# Reshaping a minibinder against the ribonuclease VapC

A tryptophan sits in one of the helices of the bacterial ribonuclease VapC, offering both a broad aromatic face and a hydrogen-bond donor. Around it, a 66-residue helical minibinder was modelled against this target.

Here is the target: MILDTNALSAFVDGDVAVGDILRRESRAALPVIVLGEFRYGIAMSRHRSDYEGWLERHLPAFDILTVTEDTAVVYAALRVALKKAAQPIPANDAWIAALALEHRLPVLSRDEHFDVVRGVRRRGW

And here is the starting binder: QTEEEREAAYREIRRRVRRALRKLRESGDDDPETIKELQKELEAEAKEMGLRSFEFLAIFIQARAQ

The predicted pose of the binder on its target:
């Protein structure tokens, strides 16, 4: 299961539904794009050092997914398909979708943008 | 390891986490550094019982949010 940014935020806050979904999965994965968005979102918080300390301690619980040349091939193909369908999505969501297709993993997200990407399975909560 | 064994391990670790956090709260020793040390100890126990790190983390975060 890949967590997008809203799923990671809910998990950090102790969301019961997110926790229950993840405990039934064989692995939990975080795209490096999601880590970047999460760290950006906390950068101006007065609690930033606490959140960064939390990440440092708990990142080893997740598989970190990096963007590679193989990811770029998948990304380009899905961006072309979405353009032809007139259903563009934000670039960061397209990178996350490319990782989901590359690794054959579903995405845990409340963002319906993933539903327009052929072959991506989205789990909501 | 069977599905029953995994479920039993999950329930046991959840019980230990809830008990330990309750004891710290009741003693007034629930400062952030003491909680971090407790979390580290309970995570080690969870790993010995075959739980994955993200499973333990979900248990611990949920128990803290009560």
């Amino acid at each position: 299961m890949i967590l997008d940014t809203n799923a990671l935020s809910a998990f950090v806050d102790g969301d019961v539904a997110v926790g229950d979904i993840l405990r039934r999965e064989s692995r939990a994965a975080l795209p490096v794009i999601v880590l970047g968005e999460f760290r950006y979102g906390i950068a101006m918080s007065r609690h930033r050092s606490d959140y960064e300390g939390w990440l440092e301690r708990h990142l080893p619980a997740f598989d970190i997914l990096t963007v590679t040349e193989d990811t770029a091939v998948v990304y380009a193909a899905l961006r072309v398909a979405l353009k032809k369908a007139a259903q563009p999505i934000p670039a960061n969501d397209a990178w996350i979708a490319a990782l989901a297709l590359e690794h054959r993993l579903p995405v845990l997200s409340r963002d319906e943008h993933f539903d327009v990407v052929r072959g991506v399975r989205r789990r909501g909560w | 390891q069977t599905e029953e064994e995994r479920e039993a391990a999950y329930r046991e670790i959840r019980r230990r986490v809830r008990r330990a956090l309750r004891k710290l709260r009741e003693s007034g020793d629930d400062d952030p550094e003491t909680i971090k040390e407790l979390q580290k100890e309970l995570e080690a126990e969870a790993k010995e019982m075959g739980l994955r790190s993200f499973e333990f983390l979900a248990i611990f975060i949920q128990a803290r949010a009560q």

Every structure and outcome you will meet was computed, by comparing predicted interfaces, and none was measured. Substitutions were always in the binder, and each mutant was compared with the template, meaning the best design up to that point.

## The third helix and its surroundings

Let us begin with I61K+Q62E. Binder I61 lay against the target's F11, V12, G14 and that tryptophan, W54, while binder Q62 rested on target V16. After these substitutions, the binder was predicted to bind more loosely. No reliable pose emerged, perhaps because charges had been placed against largely nonpolar surface.

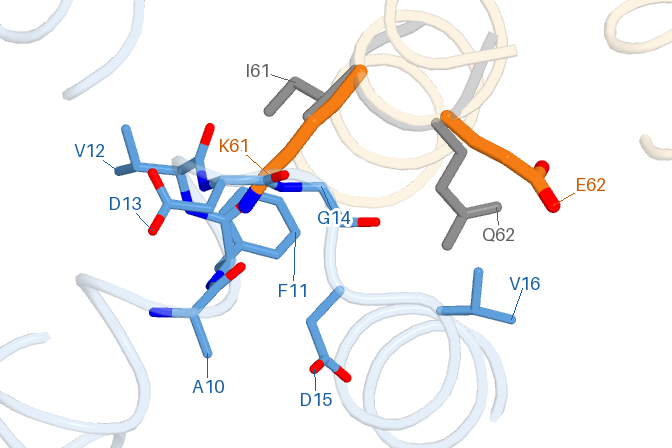
I61K+Q62E laid onto the template's pose near target F11, V12 and V16, with old side chains gray, new ones orange and target residues blue. Each close-up shows one of several predicted models, with close polar atoms joined by dashes; only those that persist from model to model count as bonds in the text.

Next came S53P, where the binder's third helix began and the serine touched target A61. Predicted binding, given this substitution, dropped. The complex could not be placed with confidence, so no contact explains the loss.

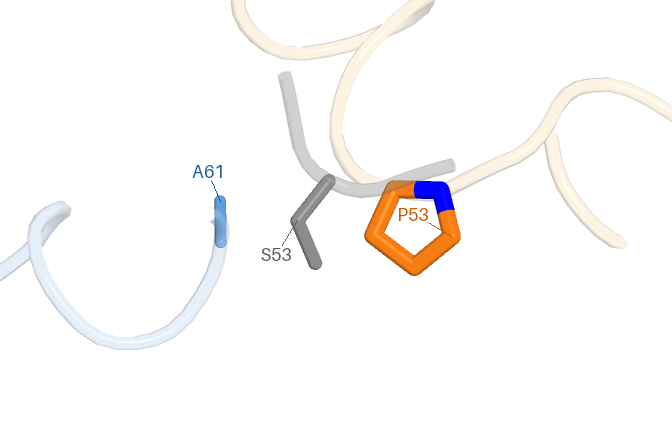
S53P beside target A61.

E7F+Q62E changed a first-helix glutamate that formed a salt bridge with target R23, along with the glutamine on target V16. Once both were introduced, the modelled interaction weakened. The pose was uncertain. Phenylalanine cannot form a salt bridge, though the new glutamate may have been equally responsible.

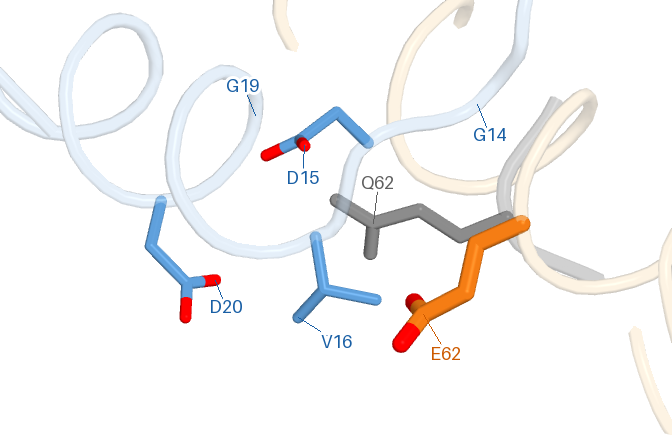
Q62E near target V16 and D20.

In F54Y+A58D, binder F54 had been touching the target's L22, R27 and A28, and binder A58 the target's F11. Relative to the template, the pair seemed to disfavor the predicted complex. Again there was no dependable pose. Burying an aspartate against an aromatic ring could be costly, as could burying the added hydroxyl.

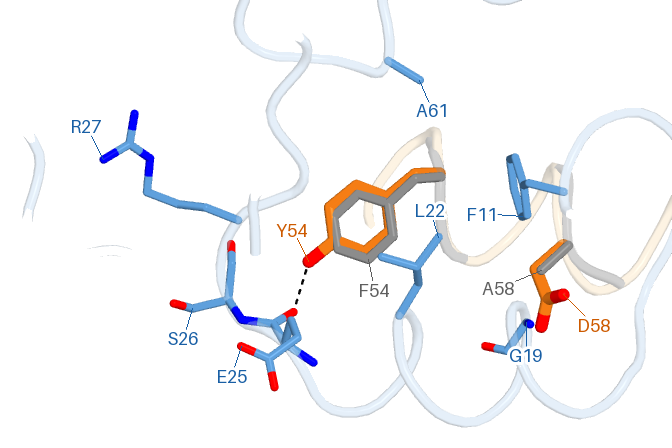
F54Y+A58D among target F11, L22 and R27.

K36R+A58R altered that same alanine and a second-helix lysine that lay against target R57, despite their like charges. Afterward, the binder was expected to hold less tightly. Its placement was unresolved; an arginine may simply have been too large for the alanine's space.

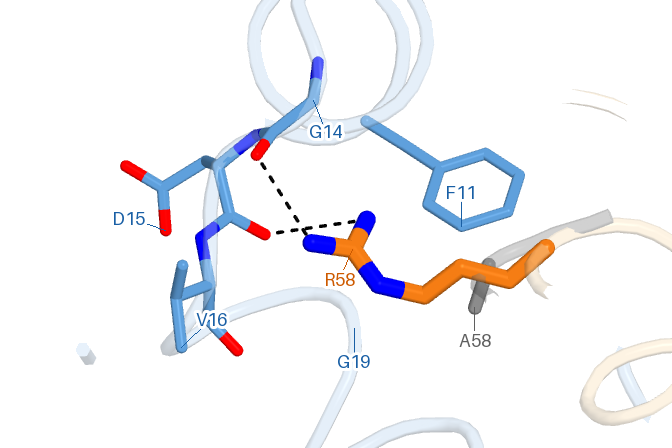
A58R near target F11 and G19.

K36R+A58G changed the same positions, facing target R57 and F11. Computed binding fell, with no convincing pose. Glycine removes a methyl group and tends to loosen a helix, but both of these mutants carried K36R, so position 58 could not be blamed alone.

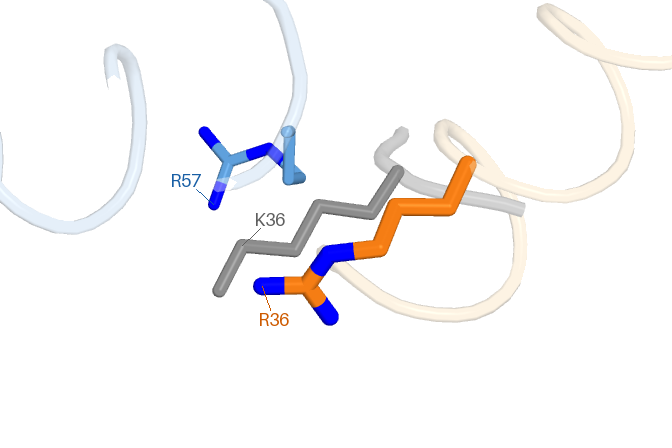
K36R beside target R57.

E7K+I61L replaced the binder's salt-bridge partner for target R23 and its isoleucine by target F11 and W54. With these in place, the predicted interaction weakened, and the pose was again in doubt. Lysine would plausibly repel the arginine; the leucine's share was unknown.

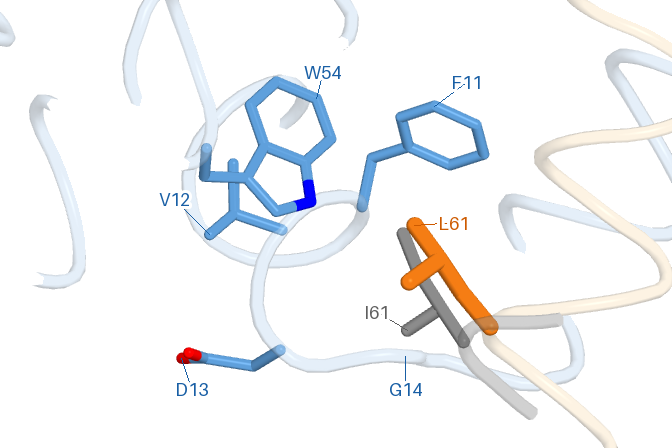
I61L near target F11, V12 and W54.

F54I+I61Q changed the phenylalanine on target L22, R27 and A28, and that same isoleucine by target W54. Against the template, this pair was computed to favor complex formation. Binder I54 now touched the target's F11, A28 and F62. Binder Q61 lay against target W54, hydrogen-bonding to it and to the backbone of target V12. Binder A58 also reached target G19, while binder K36 lost its packing against target R57. A better nonpolar fit, the new hydrogen bonds, or both could have helped. This mutant became the template.

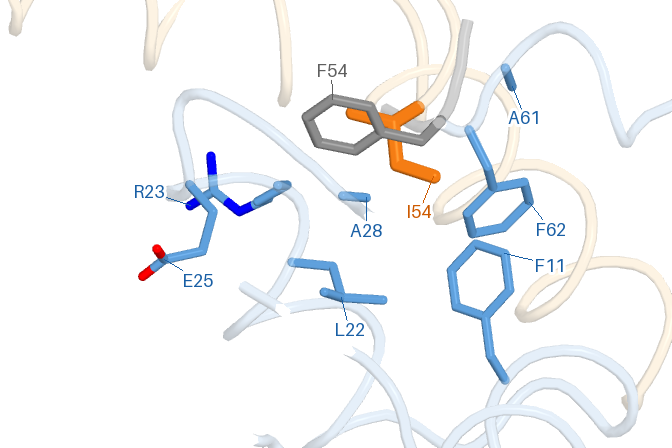
F54I among target F11, L22, A28 and F62.

## Around the target's R23 and V16

Now consider Y10S, in the binder's first helix, where the tyrosine leaned on target R23. After this substitution, the binder was predicted to bind far more loosely. No trustworthy pose remained. Serine was presumably too short to cover the arginine as the ring had.

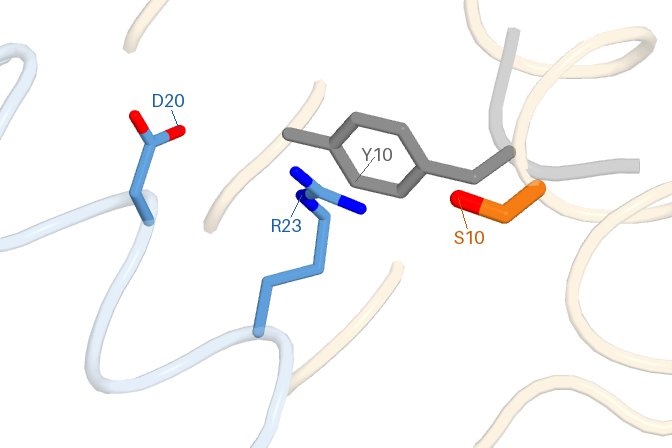
Y10S near target D20 and R23.

Y10Q+Q62P changed that tyrosine on target R23 and the glutamine on target V16. Modelled binding declined. Binder Q10 hydrogen-bonded to R23, including its backbone, and binder P62 still touched V16. Binder A58 gained target L22 and R23, but the arginine lost its bonds to binder E7 and R52 and acquired a like-charged neighbor in binder R14. Binder I54 also left target F11. Those losses, or proline's strain on the helix, may have outweighed the gains.

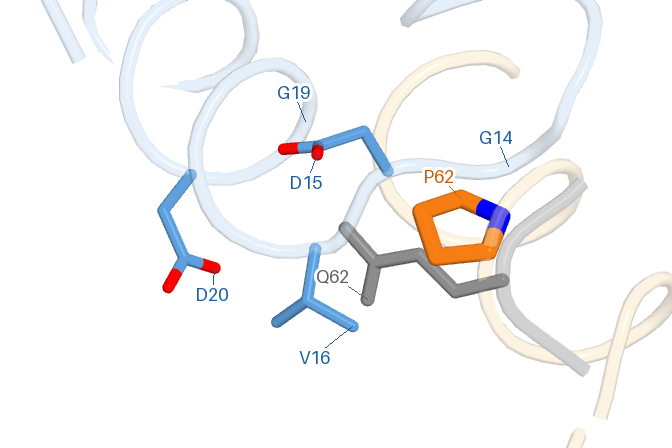
Q62P near target G14 and V16.

In Q39E+Q62V, the binder's Q39, in the second helix, had been hydrogen-bonding to target H58, and its Q62 touching target V16. Once these were introduced, the predicted interaction strengthened. E39 kept the hydrogen bond and V62 the packing, while binder K36 returned to target R57 and binder A65 met target G14. Valine against valine is a natural match, and glutamate may have suited the nearby positive charge, but neither was tested alone. Both were carried forward.

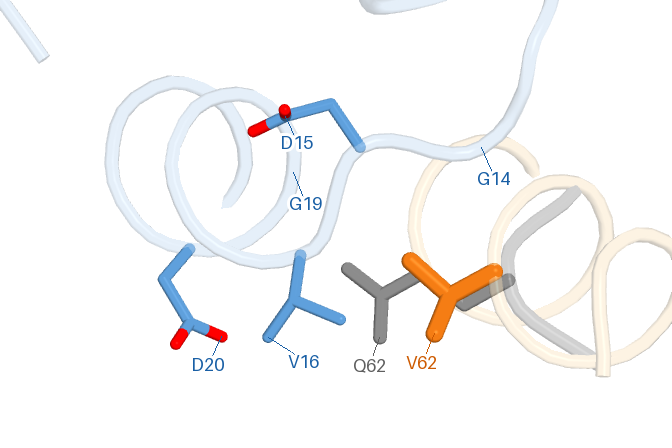
Q62V near target G14 and V16.

E55Q concerned a third-helix glutamate that rested against target R23. Relative to the template, it appeared to favor the modelled complex strongly. Binder Q55 hydrogen-bonded to the backbones of target R23 and E25 and packed against both. Binder A58 gained target L22 and R23, although binder R52 gave up its bond to the E25 backbone. The likely lesson is that an amide can donate hydrogen bonds to backbone carbonyls, which a carboxylate cannot, while also shedding a negative charge near target E25. This became the template.

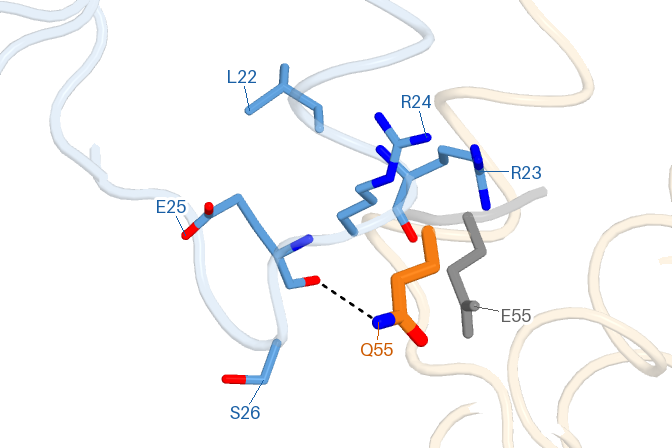
E55Q beside target R23 and E25.

V62T put a hydroxyl in place of a methyl group on the binder valine touching target V16. Afterward, the binder was expected to bind much less tightly. T62 touched target V16 and G14, but binder Q55 lost its hold on target E25, and binder A58 left target L22. With the shape nearly unchanged, added polarity may have unsettled the helix's seating.

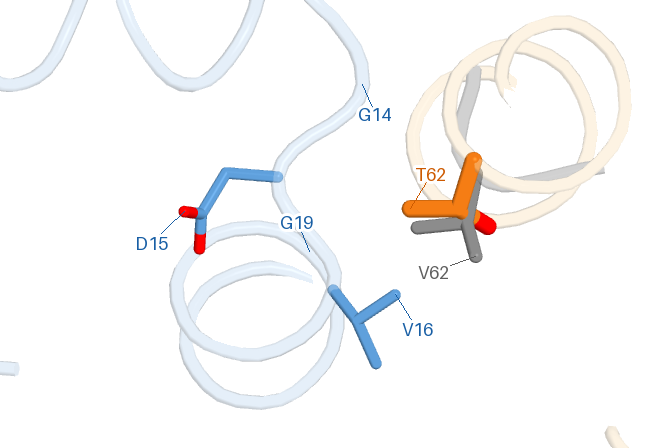
V62T near target G14 and V16.

E7Y+A65E changed the binder glutamate, by now bridging target R23 and R24, and the binder alanine against target G14. Predicted binding dropped sharply, leaving no reliable pose. Lost charge pairing, crowding at the glycine, or both could have been the cause.

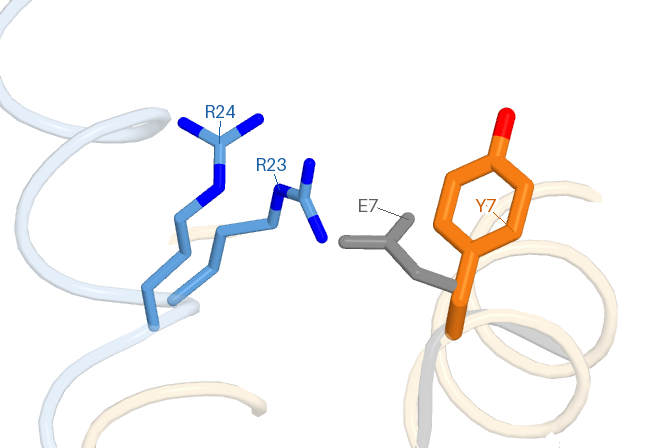
E7Y laid onto the template's pose beside target R23 and R24.

V62D returned us to the valine on target V16. With aspartate there, the computed interaction weakened greatly, and the binder had no well-defined placement. As with threonine, a polar group seemed a poor substitute for nonpolar packing.

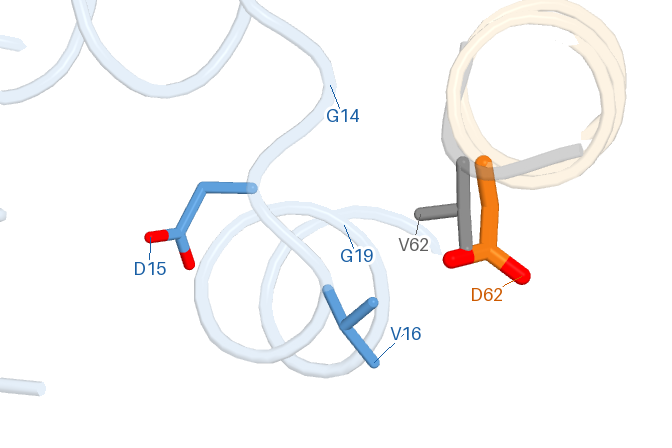
V62D near target D15 and V16.

## The loop and the first two helices

R14D+L38V changed binder residues in the first and second helices, neither in steady contact with the target. Compared with the template, the pair seemed to leave predicted complex formation about the same. The new side chains made no lasting contacts either, probably explaining the indifference, although binder Q55 lost its bond to the target R23 backbone. The template stayed.

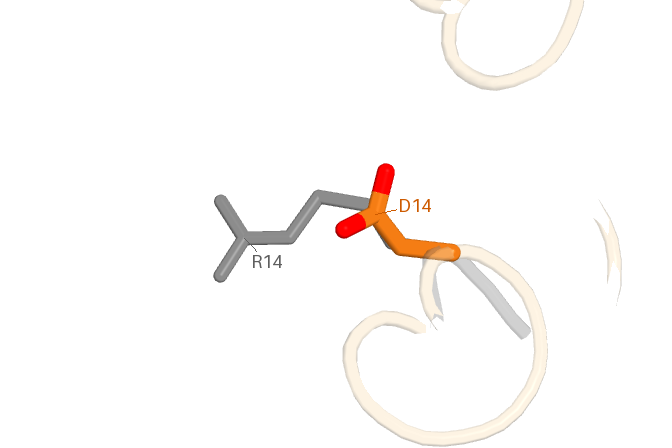
R14D, with no target residue close enough to be drawn.

Y10S+R52T replaced the tyrosine on target R23 and the binder's loop arginine on target S26. After this pair, the binder was predicted to bind more loosely. S10 only grazed R23, while T52 touched S26 and hydrogen-bonded to its backbone. Binder R6 bonded to the R23 backbone, which binder Q55 released, but brought positive charge near target R23 and R24. Losing the ring probably mattered, as it had on an earlier template.

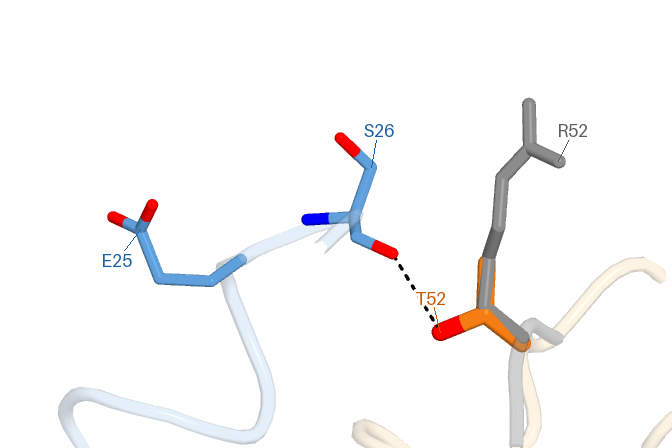
R52T near target E25 and S26.

K36R+E39D changed the lysine against target R57 and the glutamate that touched and hydrogen-bonded to target H58. Modelled binding fell steeply. Yet D39 kept the hydrogen bond and added a salt bridge to target R57, and binder L57 reached target F62. R36 had no steady contact, and D39 no longer packed against the histidine. Lost packing may have contributed, but the contacts hardly explain so large a fall.

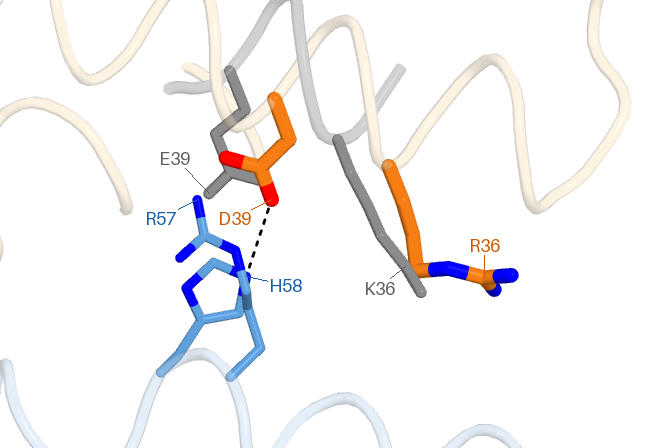
K36R+E39D beside target R57 and H58.

## The whole interface

The best design overall carried Q39E+F54I+E55Q+I61Q+Q62V. It had a confidently modelled interface and was predicted to bind far better than the start.

Its sequence was: QTEEEREAAYREIRRRVRRALRKLRESGDDDPETIKELEKELEAEAKEMGLRSIQFLAIFQVARAQ

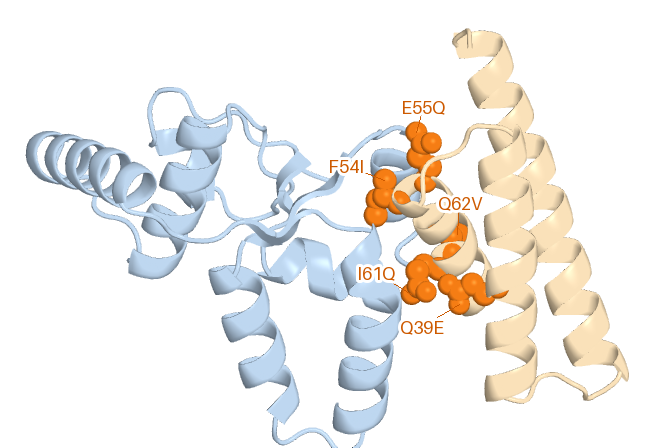
The final complex, with the target pale blue, the binder pale orange and side chains that differ from the start as orange spheres.

So what did this target want? The predictions favored a third helix with a nonpolar core: binder I54, L57 and a small A58 around target F11, followed by V62 on target V16 and A65 against target G14. They also favored neutral amides beside that core, with binder Q55 bonding to the backbone of target R23 and E25, and binder Q61 to target W54 and the V12 backbone. The evidence was cleanest for Q55, since Q61 arrived together with I54.

On the flanks, the predictions favored an aromatic residue at binder position 10 over target R23, glutamate at 7 for target R23 and R24, and lysine at 36 with glutamate at 39, facing target R57 and H58.

They argued against threonine or aspartate at 62, serine at 10 and proline at 53. Less certainly, because the substitutions came in pairs, they also argued against charges at 58, 61 or 65, arginine at 36, and giving up the negative charge at 7.